The target is a bacterial toxin of the BrnT family, the toxin component of a toxin–antitoxin pair. The site approached here by a nanobody includes the end of a helix, several strands and nearby loops, with a mixture of nonpolar and charged side chains.

Target sequence: MAASFDWNPDKNRQLAEERGVTFERVVSSIERGGIVDVLEHPDQERCPGQMIYVVDIGQYLHLVPFVTTPDGTRFLKTIIPSRKAMRDYRRRP

Starting nanobody sequence: EVQLVESGGGLVQAGGSLRLSCVASGITLKNAVMAWYRQPPGNERDWVATIDPVGTIYADSVKGRFTVSRDNAKNTLYLQMNSLEPEDTATYYCWDNRRGIWGQGTLVTVSS

A model of the two together, with the target as the first chain:
Amino acid sequence: MAASFDWNPDKNRQLAEERGVTFERVVSSIERGGIVDVLEHPDQERCPGQMIYVVDIGQYLHLVPFVTTPDGTRFLKTIIPSRKAMRDYRRRP
Amino acid sequence: EVQLVESGGGLVQAGGSLRLSCVASGITLKNAVMAWYRQPPGNERDWVATIDPVGTIYADSVKGRFTVSRDNAKNTLYLQMNSLEPEDTATYYCWDNRRGIWGQGTLVTVSS
Repeated sequence: MAASFDWNPDKNRQLAEERGVTFERVVSSIERGGIVDVLEHPDQERCPGQMIYVVDIGQYLHLVPFVTTPDGTRFLKTIIPSRKAMRDYRRRP
Repeated sequence: EVQLVESGGGLVQAGGSLRLSCVASGITLKNAVMAWYRQPPGNERDWVATIDPVGTIYADSVKGRFTVSRDNAKNTLYLQMNSLEPEDTATYYCWDNRRGIWGQGTLVTVSS
């Protein structure tokens, strides 16, 4: 079964206006092999089960926190460009 | 030292199936982000599929025909390839996303 993604439409609009990036671009990258890593959220007590995609968007790495709903949908929370990820993941396919 | 070793490639007729293996040493595959890539003769490497802790994502060209799985006890990643076509001919590589490590590859040849 293919992976499903969802997000808050108001947050998506905000990201498009303020950062020029959208969840649609995230999904497009993921579906073209753009996942570099998947990390656990560092605060599992406050955010149990929350994970973070490290995703290549336009040759820059972004952190995309998400939760997986019971039906398997990945609900994307935000999109954060990361200089640290650019340093940490220098070798790419 | 991290090492990835692919196996299971060979010659198969169109419509056939093969199962590739990628045995990892020096890392634990449980919860790793791993991918399969393939390099057709004379071409660049193409992404095939990625497995992560929440599921598997496939390139459009292989959806419904290929399945990735992992066996944590054997520290092995698998690529089950069904309904093979001549355009699937390539050297197949597994890739450790986090460490940027390739295996040496295994050749799959699909004859018409």

All structures are modelled, and the effects on binding are estimated from them without experimental testing. Residues are numbered sequentially along each chain, not by an antibody scheme. Every swap is made in the binder, and each step is compared with the parent sequence, meaning the best design up to that point.

## Step 1: Positions 55 and 98

In CDR2, Gly55 only grazes target Arg74. In CDR3, Arg98 forms a salt bridge with target Asp37 and a hydrogen bond to the backbone of target Val38. What follows from changing glycine 55 to arginine and arginine 98 to serine?

Prediction: The variant is much less likely to bind, by the model, and is set aside. It cannot be placed reliably on the target. Losing the salt bridge and putting a positive charge near target Arg74 could both contribute.

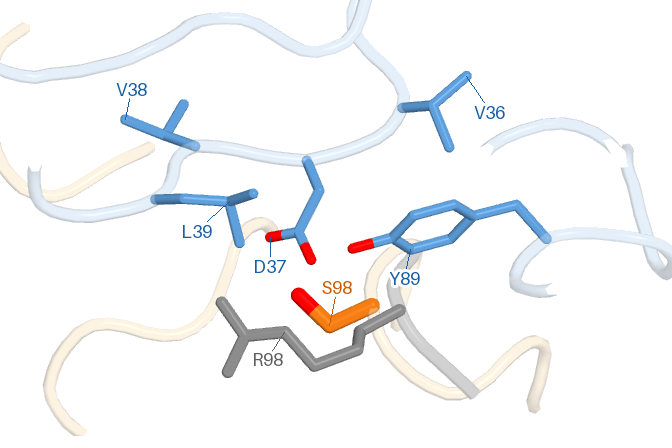
Arginine 98 to serine near target Asp37 and Val38, with the old side chain gray, the new one orange and target residues blue. Dashes in these pictures mark polar contacts in a single prediction; the discussion ignores those that don't recur across predictions.

## Step 2: Position 95

Trp95 in CDR3 rests against target Arg91, Arg92 and Pro93. How does changing tryptophan 95 to phenylalanine affect the design?

Prediction: This swap is predicted to strengthen binding and enters the parent sequence. Phe95 makes no lasting target contact, and binder Tyr37 and Trp102 leave target Pro93. However, binder Arg98 gains a backbone-to-backbone hydrogen bond with target Val36, so the smaller ring may let CDR3 settle against that strand.

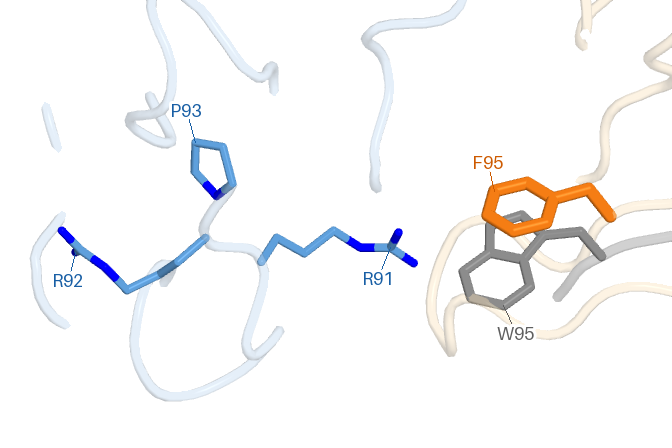
Tryptophan 95 to phenylalanine beside target Arg91, Arg92 and Pro93.

## Step 3: Position 99

Arg99 in CDR3 has no consistent partner on the target. What happens on changing arginine 99 to phenylalanine?

Prediction: The modelled interaction gets weaker, so Arg99 stays. Phe99 finds no partner either. Some contacts form elsewhere, but binder Trp47 loses target Arg32 and Gly33, and binder Ile57 loses target Ile30, suggesting an indirect effect on how the nanobody sits.

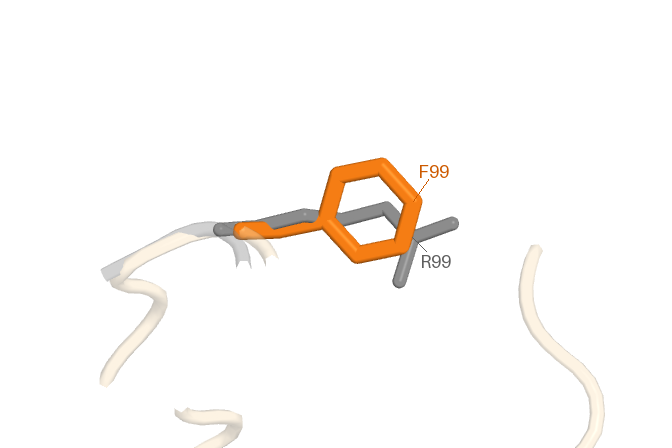
Arginine 99 to phenylalanine, with no target residue near enough to draw.

## Step 4: Position 52

Asp52 in CDR2 lies against target Val38, and in the starting design it also formed a salt bridge with target Arg74. What is the effect of changing aspartate 52 to asparagine?

Prediction: The predicted loss is large, and the swap is dropped. No dependable bound arrangement emerges. Asparagine is similar in size but neutral, which suggests that the charge or hydrogen-bonding pattern of aspartate matters.

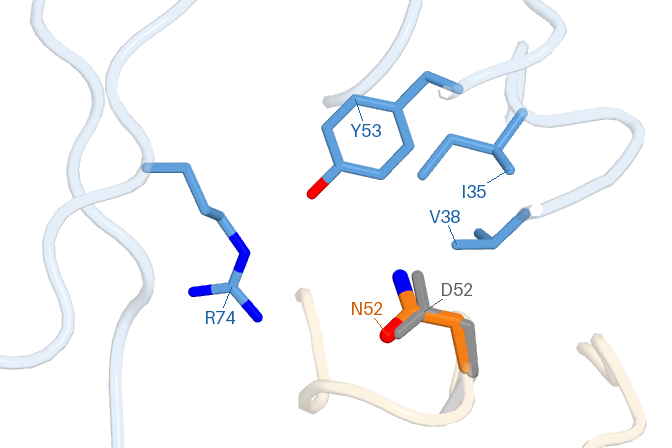
Aspartate 52 to asparagine among target Ile35, Val38, Tyr53 and Arg74.

## Step 5: Position 95

In the parent sequence, Phe95 of CDR3 holds no regular contact with the target. Where does changing phenylalanine 95 to asparagine lead?

Prediction: The variant is expected to be a weaker binder, and Phe95 remains. Asn95 also lacks a steady partner, while binder Val33 and Tyr37 gain contacts with target Ile35 and Gly33, respectively. These changes do not explain the loss; perhaps the phenyl ring supports the shape of CDR3.

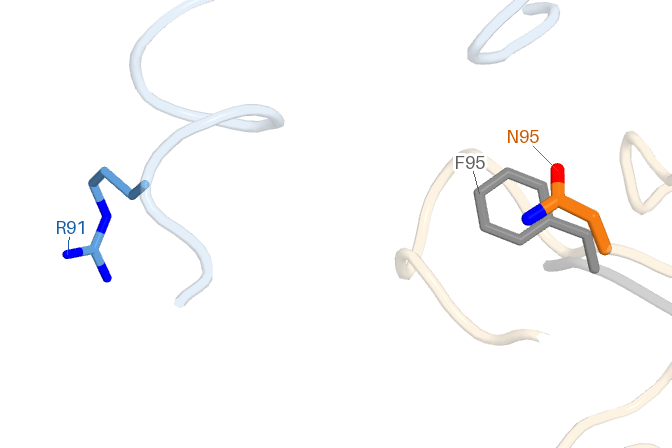
Phenylalanine 95 to asparagine near target Arg91.

## Step 6: Positions 32 and 95

Neither Ala32 in CDR1 nor Phe95 in CDR3 touches the target consistently. How does the design fare on changing alanine 32 to glutamate and phenylalanine 95 to tryptophan?

Prediction: The pair is predicted to weaken binding greatly and is discarded. Glu32 has no steady partner. Trp95 returns to target Arg92 and Pro93, and the backbone bond between binder Arg98 and target Val36 disappears. That fits step 2, although the added negative charge may contribute too.

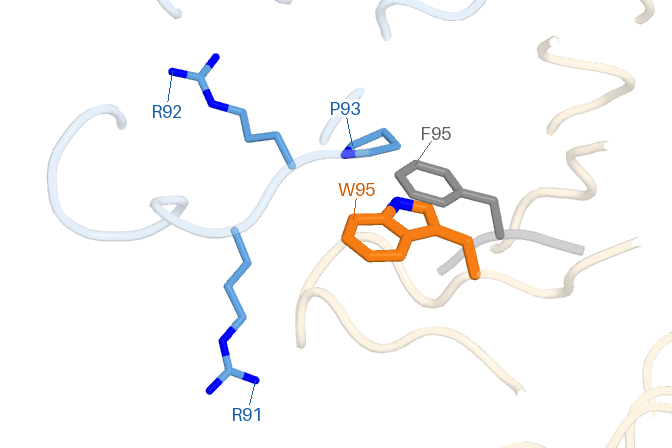
Phenylalanine 95 to tryptophan beside target Arg91, Arg92 and Pro93.

## Step 7: Position 98

Arg98 in CDR3 pairs its backbone with target Val36 and its charge with target Asp37. What comes of changing arginine 98 to tyrosine?

Prediction: Binding becomes less likely, by the model, so Arg98 is retained. The nanobody shifts, and Tyr98 leans on target Val36 and Arg92 without the salt bridge or backbone bond. Aromatic packing appears to be a poor substitute for those polar links.

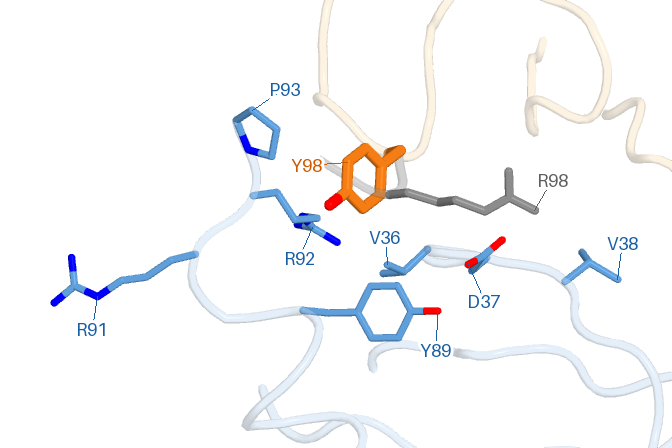
Arginine 98 to tyrosine with target Val36, Asp37 and Arg92.

## Step 8: Positions 57 and 97

Ile57 in CDR2 touches target Ile30. Asn97 in CDR3 touches target Val36 and hydrogen-bonds to the backbone of target Ile35. What results from changing isoleucine 57 to tyrosine and asparagine 97 to proline?

Prediction: The modelled interaction gets stronger, and both swaps are carried forward. Tyr57 reaches target Ala3, Ile30 and Ile35 and hydrogen-bonds to target Tyr53. Pro97 keeps the Val36 contact but gives up the hydrogen bond. Wider coverage by tyrosine or loop stiffening by proline could be responsible; this step cannot separate them.

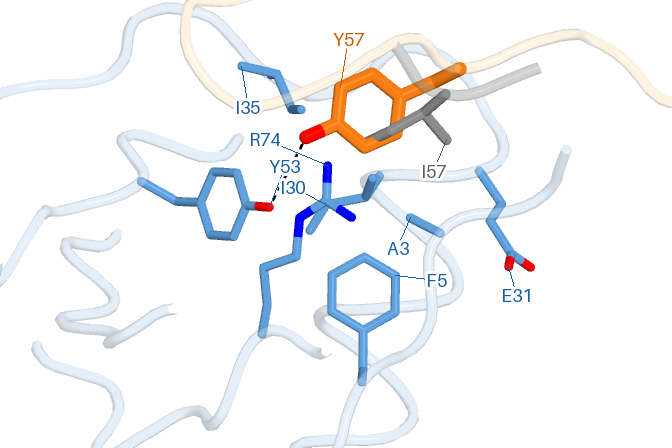
Isoleucine 57 to tyrosine among target Ala3, Ile30, Ile35 and Tyr53.

## Step 9: Positions 33 and 100

Val33 in CDR1 sits against target Ile35, Asp37 and Val38, while Gly100 in CDR3 brushes target Arg90 and Arg92. What happens on changing valine 33 to phenylalanine and glycine 100 to phenylalanine?

Prediction: A far weaker binder is expected, and neither swap is kept. Its placement on the target is uncertain. A ring may be too bulky at position 33, or CDR3 may need the flexibility of glycine.

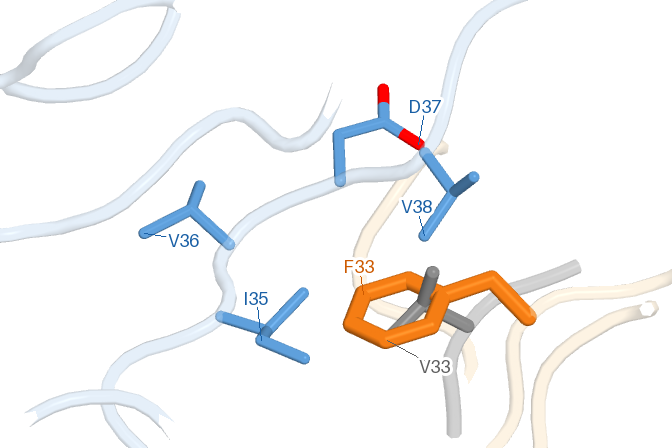
Valine 33 to phenylalanine beside target Ile35, Val36, Asp37 and Val38.

## Step 10: Position 97

Pro97 in CDR3 rests on target Val36. How does the interface respond to changing proline 97 to phenylalanine?

Prediction: This swap is predicted to weaken binding sharply, so Pro97 stays. The model finds no convincing complex. A large ring may crowd the target strand, where the smaller asparagine and proline both fit.

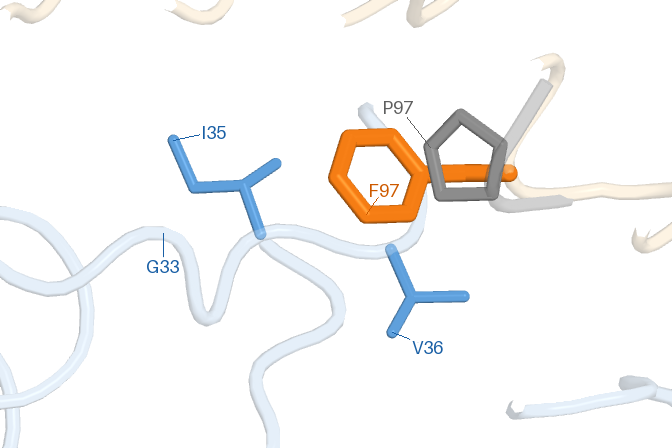
Proline 97 to phenylalanine near target Gly33, Ile35 and Val36.

## Step 11: Position 33

Val33 in CDR1 meets target Ile35, Asp37 and Val38. What does changing valine 33 to isoleucine, one carbon larger, do?

Prediction: The modelled interaction gets much weaker, and Val33 is retained. Ile33 touches target Ile35, Val36 and Asp37 but no longer Val38. Binder Pro53 also loses target Val38, and binder Phe95 loses a contact it has by now made with target Arg92. The space seems too tight for extra bulk.

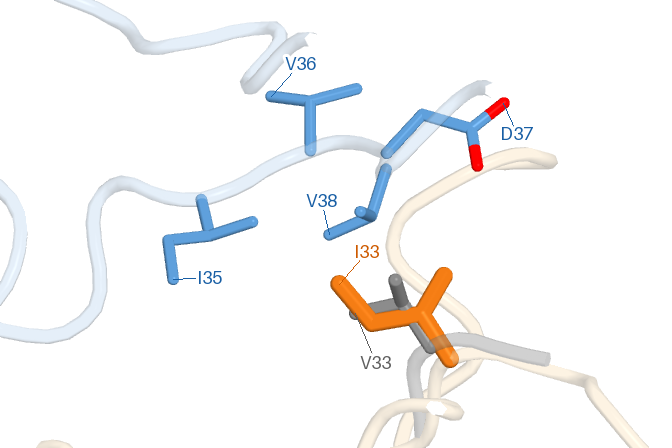
Valine 33 to isoleucine against target Ile35, Val36, Asp37 and Val38.

## Step 12: Position 54

Val54 in CDR2 touches target Phe66, and its backbone hydrogen-bonds to target Arg74. What follows from changing valine 54 to glutamine?

Prediction: There is a predicted loss, leaving the parent sequence unchanged. Gln54 preserves both contacts, but binder Pro53 parts from target Val38 and binder Phe95 from target Arg92. A polar amide probably suits the surface around Phe66 less well than a nonpolar group.

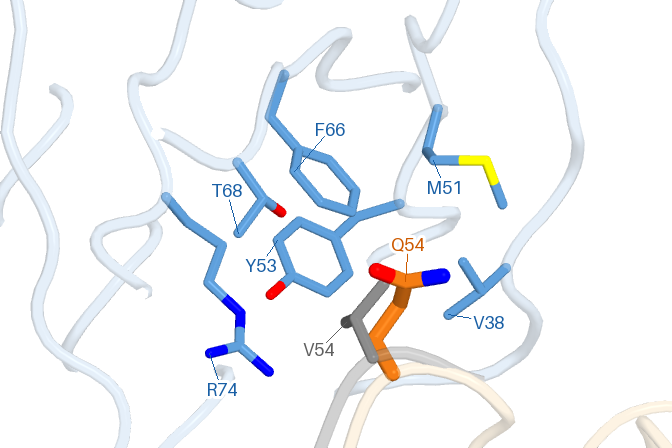
Valine 54 to glutamine near target Met51, Phe66 and Arg74.

## Step 13: Position 99

Arg99 in CDR3 now makes only glancing contact with target Arg90. What is the effect of changing arginine 99 to asparagine?

Prediction: Predicted binding is about the same, and the parent sequence keeps Arg99. Asn99 just skims target Arg92, which binder Phe95 no longer touches. The positive charge seems dispensable, although step 3 suggests that not every replacement is tolerated.

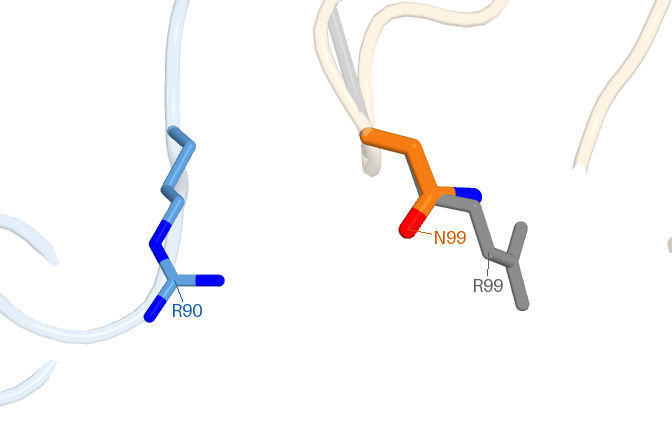
Arginine 99 to asparagine near target Arg90.

## Step 14: Position 52

Asp52 in CDR2 neighbours the nonpolar target Val38. How does the design fare on changing aspartate 52 to valine?

Prediction: By the model, the variant is far less likely to bind, so Asp52 remains. Val52 touches target Ile35 and Val38, but binder Val33 loses both and binder Pro53 loses Val38. Together with step 4, this suggests a role for the carboxylate that neither an amide nor a nonpolar group fills.

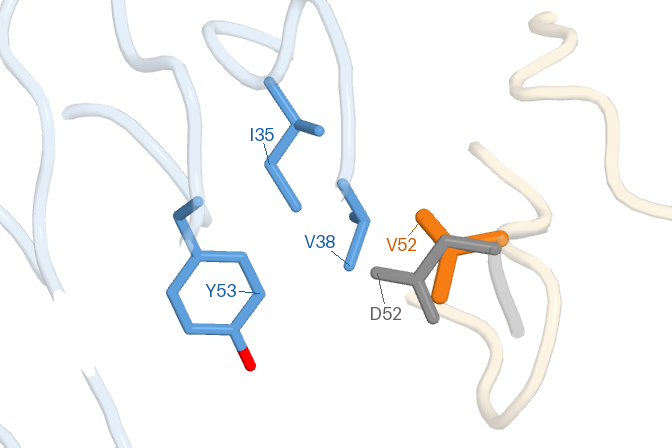
Aspartate 52 to valine beside target Ile35, Val38 and Tyr53.

## Step 15: Position 57

Tyr57 in CDR2 covers target Ala3, Ile30 and Ile35 and hydrogen-bonds to target Tyr53. Where does changing tyrosine 57 to arginine lead?

Prediction: The swap brings a large predicted loss and is dropped. Arg57 forms a salt bridge with target Glu31, bonds to the backbone of target Ala3 and touches target Phe5 and Ile30. Yet it also lies near the positive target Arg74. Repulsion and the lost Ile35 and Tyr53 contacts may outweigh the new links.

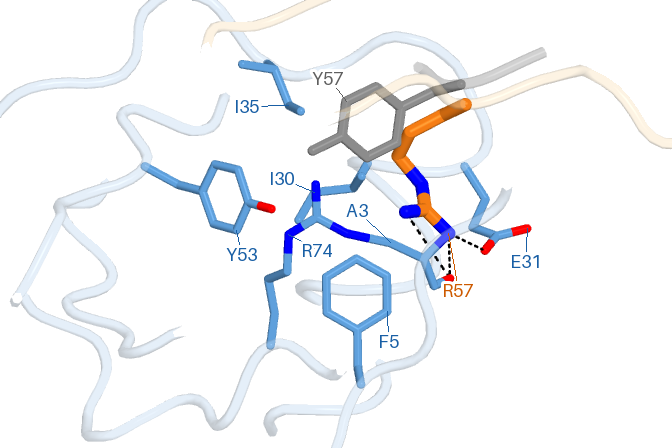
Tyrosine 57 to arginine among target Ala3, Phe5, Ile30, Glu31 and Arg74.

## Step 16: Positions 53 and 57

Within CDR2, Pro53 touches target Val38, while Tyr57 contacts target Ala3, Ile30, Ile35 and Tyr53. What comes of changing proline 53 to leucine and tyrosine 57 to phenylalanine?

Prediction: The variant is expected to be a much weaker binder and is set aside. Leu53 hardly reaches target Met51. Phe57 meets target Phe5, Ile30, Ile35 and Arg74 but has no hydroxyl for hydrogen bonding. That absence, the loss of proline's packing and rigidity, or both could be the cause.

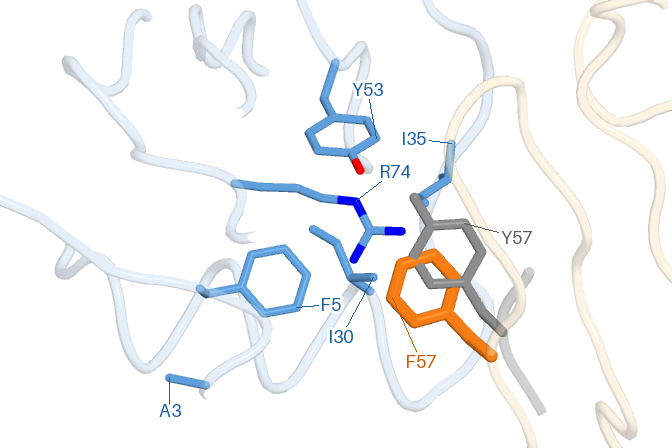
Tyrosine 57 to phenylalanine with target Phe5, Ile30, Ile35, Tyr53 and Arg74.

## Step 17: Position 54

Val54 in CDR2 lies against target Phe66, with its backbone bonded to target Arg74. What happens on changing valine 54 to phenylalanine?

Prediction: The result is a predicted gain, and Phe54 joins the parent sequence. Its ring spans target Met51, Phe66 and Arg74, though the backbone bond is gone. Target Tyr53 now hydrogen-bonds to binder Asp52 instead of binder Tyr57, which bonds to target Arg74. The larger nonpolar side chain probably fills this patch better, and the rearranged bonds may help.

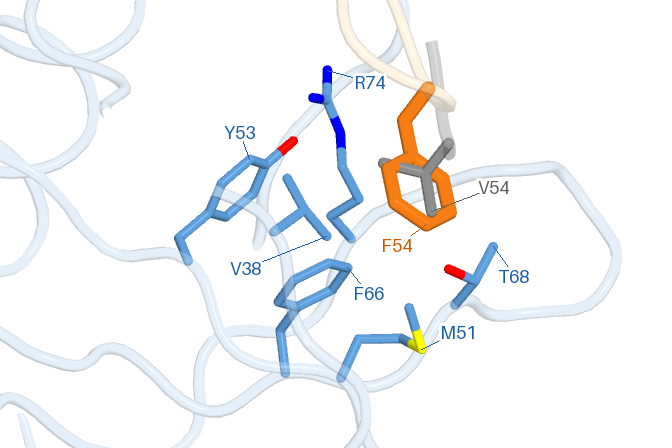
Valine 54 to phenylalanine among target Met51, Tyr53, Phe66 and Arg74.

## Step 18: Positions 52 and 54

In CDR2, Asp52 now touches target Ile35 and bonds to target Tyr53, while Phe54 covers target Met51, Phe66 and Arg74. What results from changing aspartate 52 to asparagine and phenylalanine 54 to leucine?

Prediction: The modelled interaction gets far weaker, and neither swap is adopted. No reliable binding position is found. Asn52 alone brought a large predicted loss in step 4 and may suffice here, so the effect of leucine is unknown.

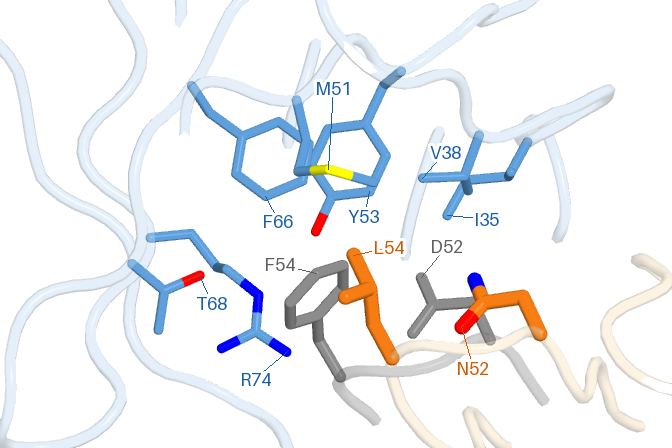
Aspartate 52 to asparagine and phenylalanine 54 to leucine near target Ile35, Met51, Tyr53, Phe66 and Arg74.

## Step 19: Position 50

Thr50 in CDR2 lightly brushes target Gly33. What does changing threonine 50 to serine do?

Prediction: The variant is about as likely to bind, by the model, and Thr50 stays. Ser50 keeps the same faint contact, and binder Val33 adds one with target Val36. The threonine methyl group appears to contribute little.

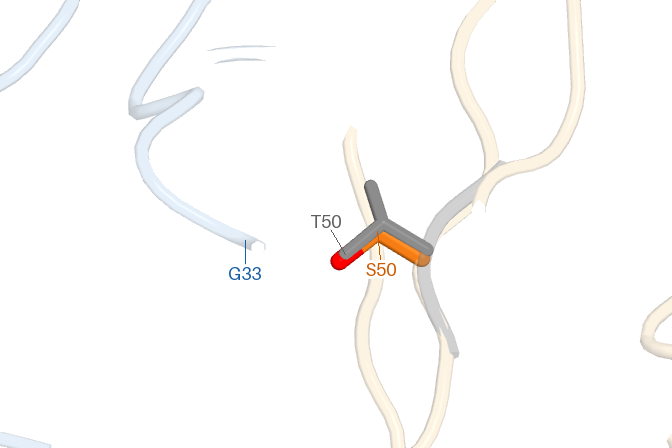
Threonine 50 to serine beside target Gly33.

## What the predictions favor

The best design comes from step 17 and is expected to be a much stronger binder than the start, with a confidently modelled interface. It carries valine 54 to phenylalanine, isoleucine 57 to tyrosine, tryptophan 95 to phenylalanine and asparagine 97 to proline.

Final sequence: EVQLVESGGGLVQAGGSLRLSCVASGITLKNAVMAWYRQPPGNERDWVATIDPFGTYYADSVKGRFTVSRDNAKNTLYLQMNSLEPEDTATYYCFDPRRGIWGQGTLVTVSS

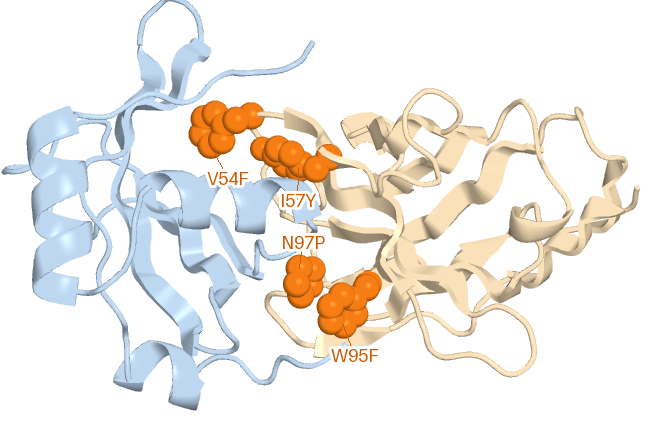
The whole final complex, with the target pale blue, the binder pale orange and side chains that differ from the start as orange spheres.

In CDR2, the predictions favor two aromatic side chains and an aspartate. Binder Phe54 covers target Met51, Phe66 and Arg74, binder Tyr57 lies over target Ile30, Glu31 and Ile35 while bonding to target Arg74, and binder Asp52 bonds to target Tyr53.

Along the target stretch from Ile35 to Val38, they favor the compact binder residues Val33, Pro53 and Pro97, with binder Arg98 supplying a backbone bond to target Val36 and a salt bridge to target Asp37. The separate benefits of Tyr57 and Pro97 remain uncertain, and Pro53 is never changed alone. At binder position 95, phenylalanine is preferred to tryptophan or asparagine, and it ends up beside target Pro93 with framework Tyr37 and Trp102. Framework Trp47 covers the end of the target helix.

Serine at binder position 50 and asparagine at 99 appear tolerated. The predictions argue against extra bulk at 33, phenylalanine at 97 or 99, a polar amide at 54, a positive charge at 57 near target Arg74, and giving up either Asp52 or Arg98.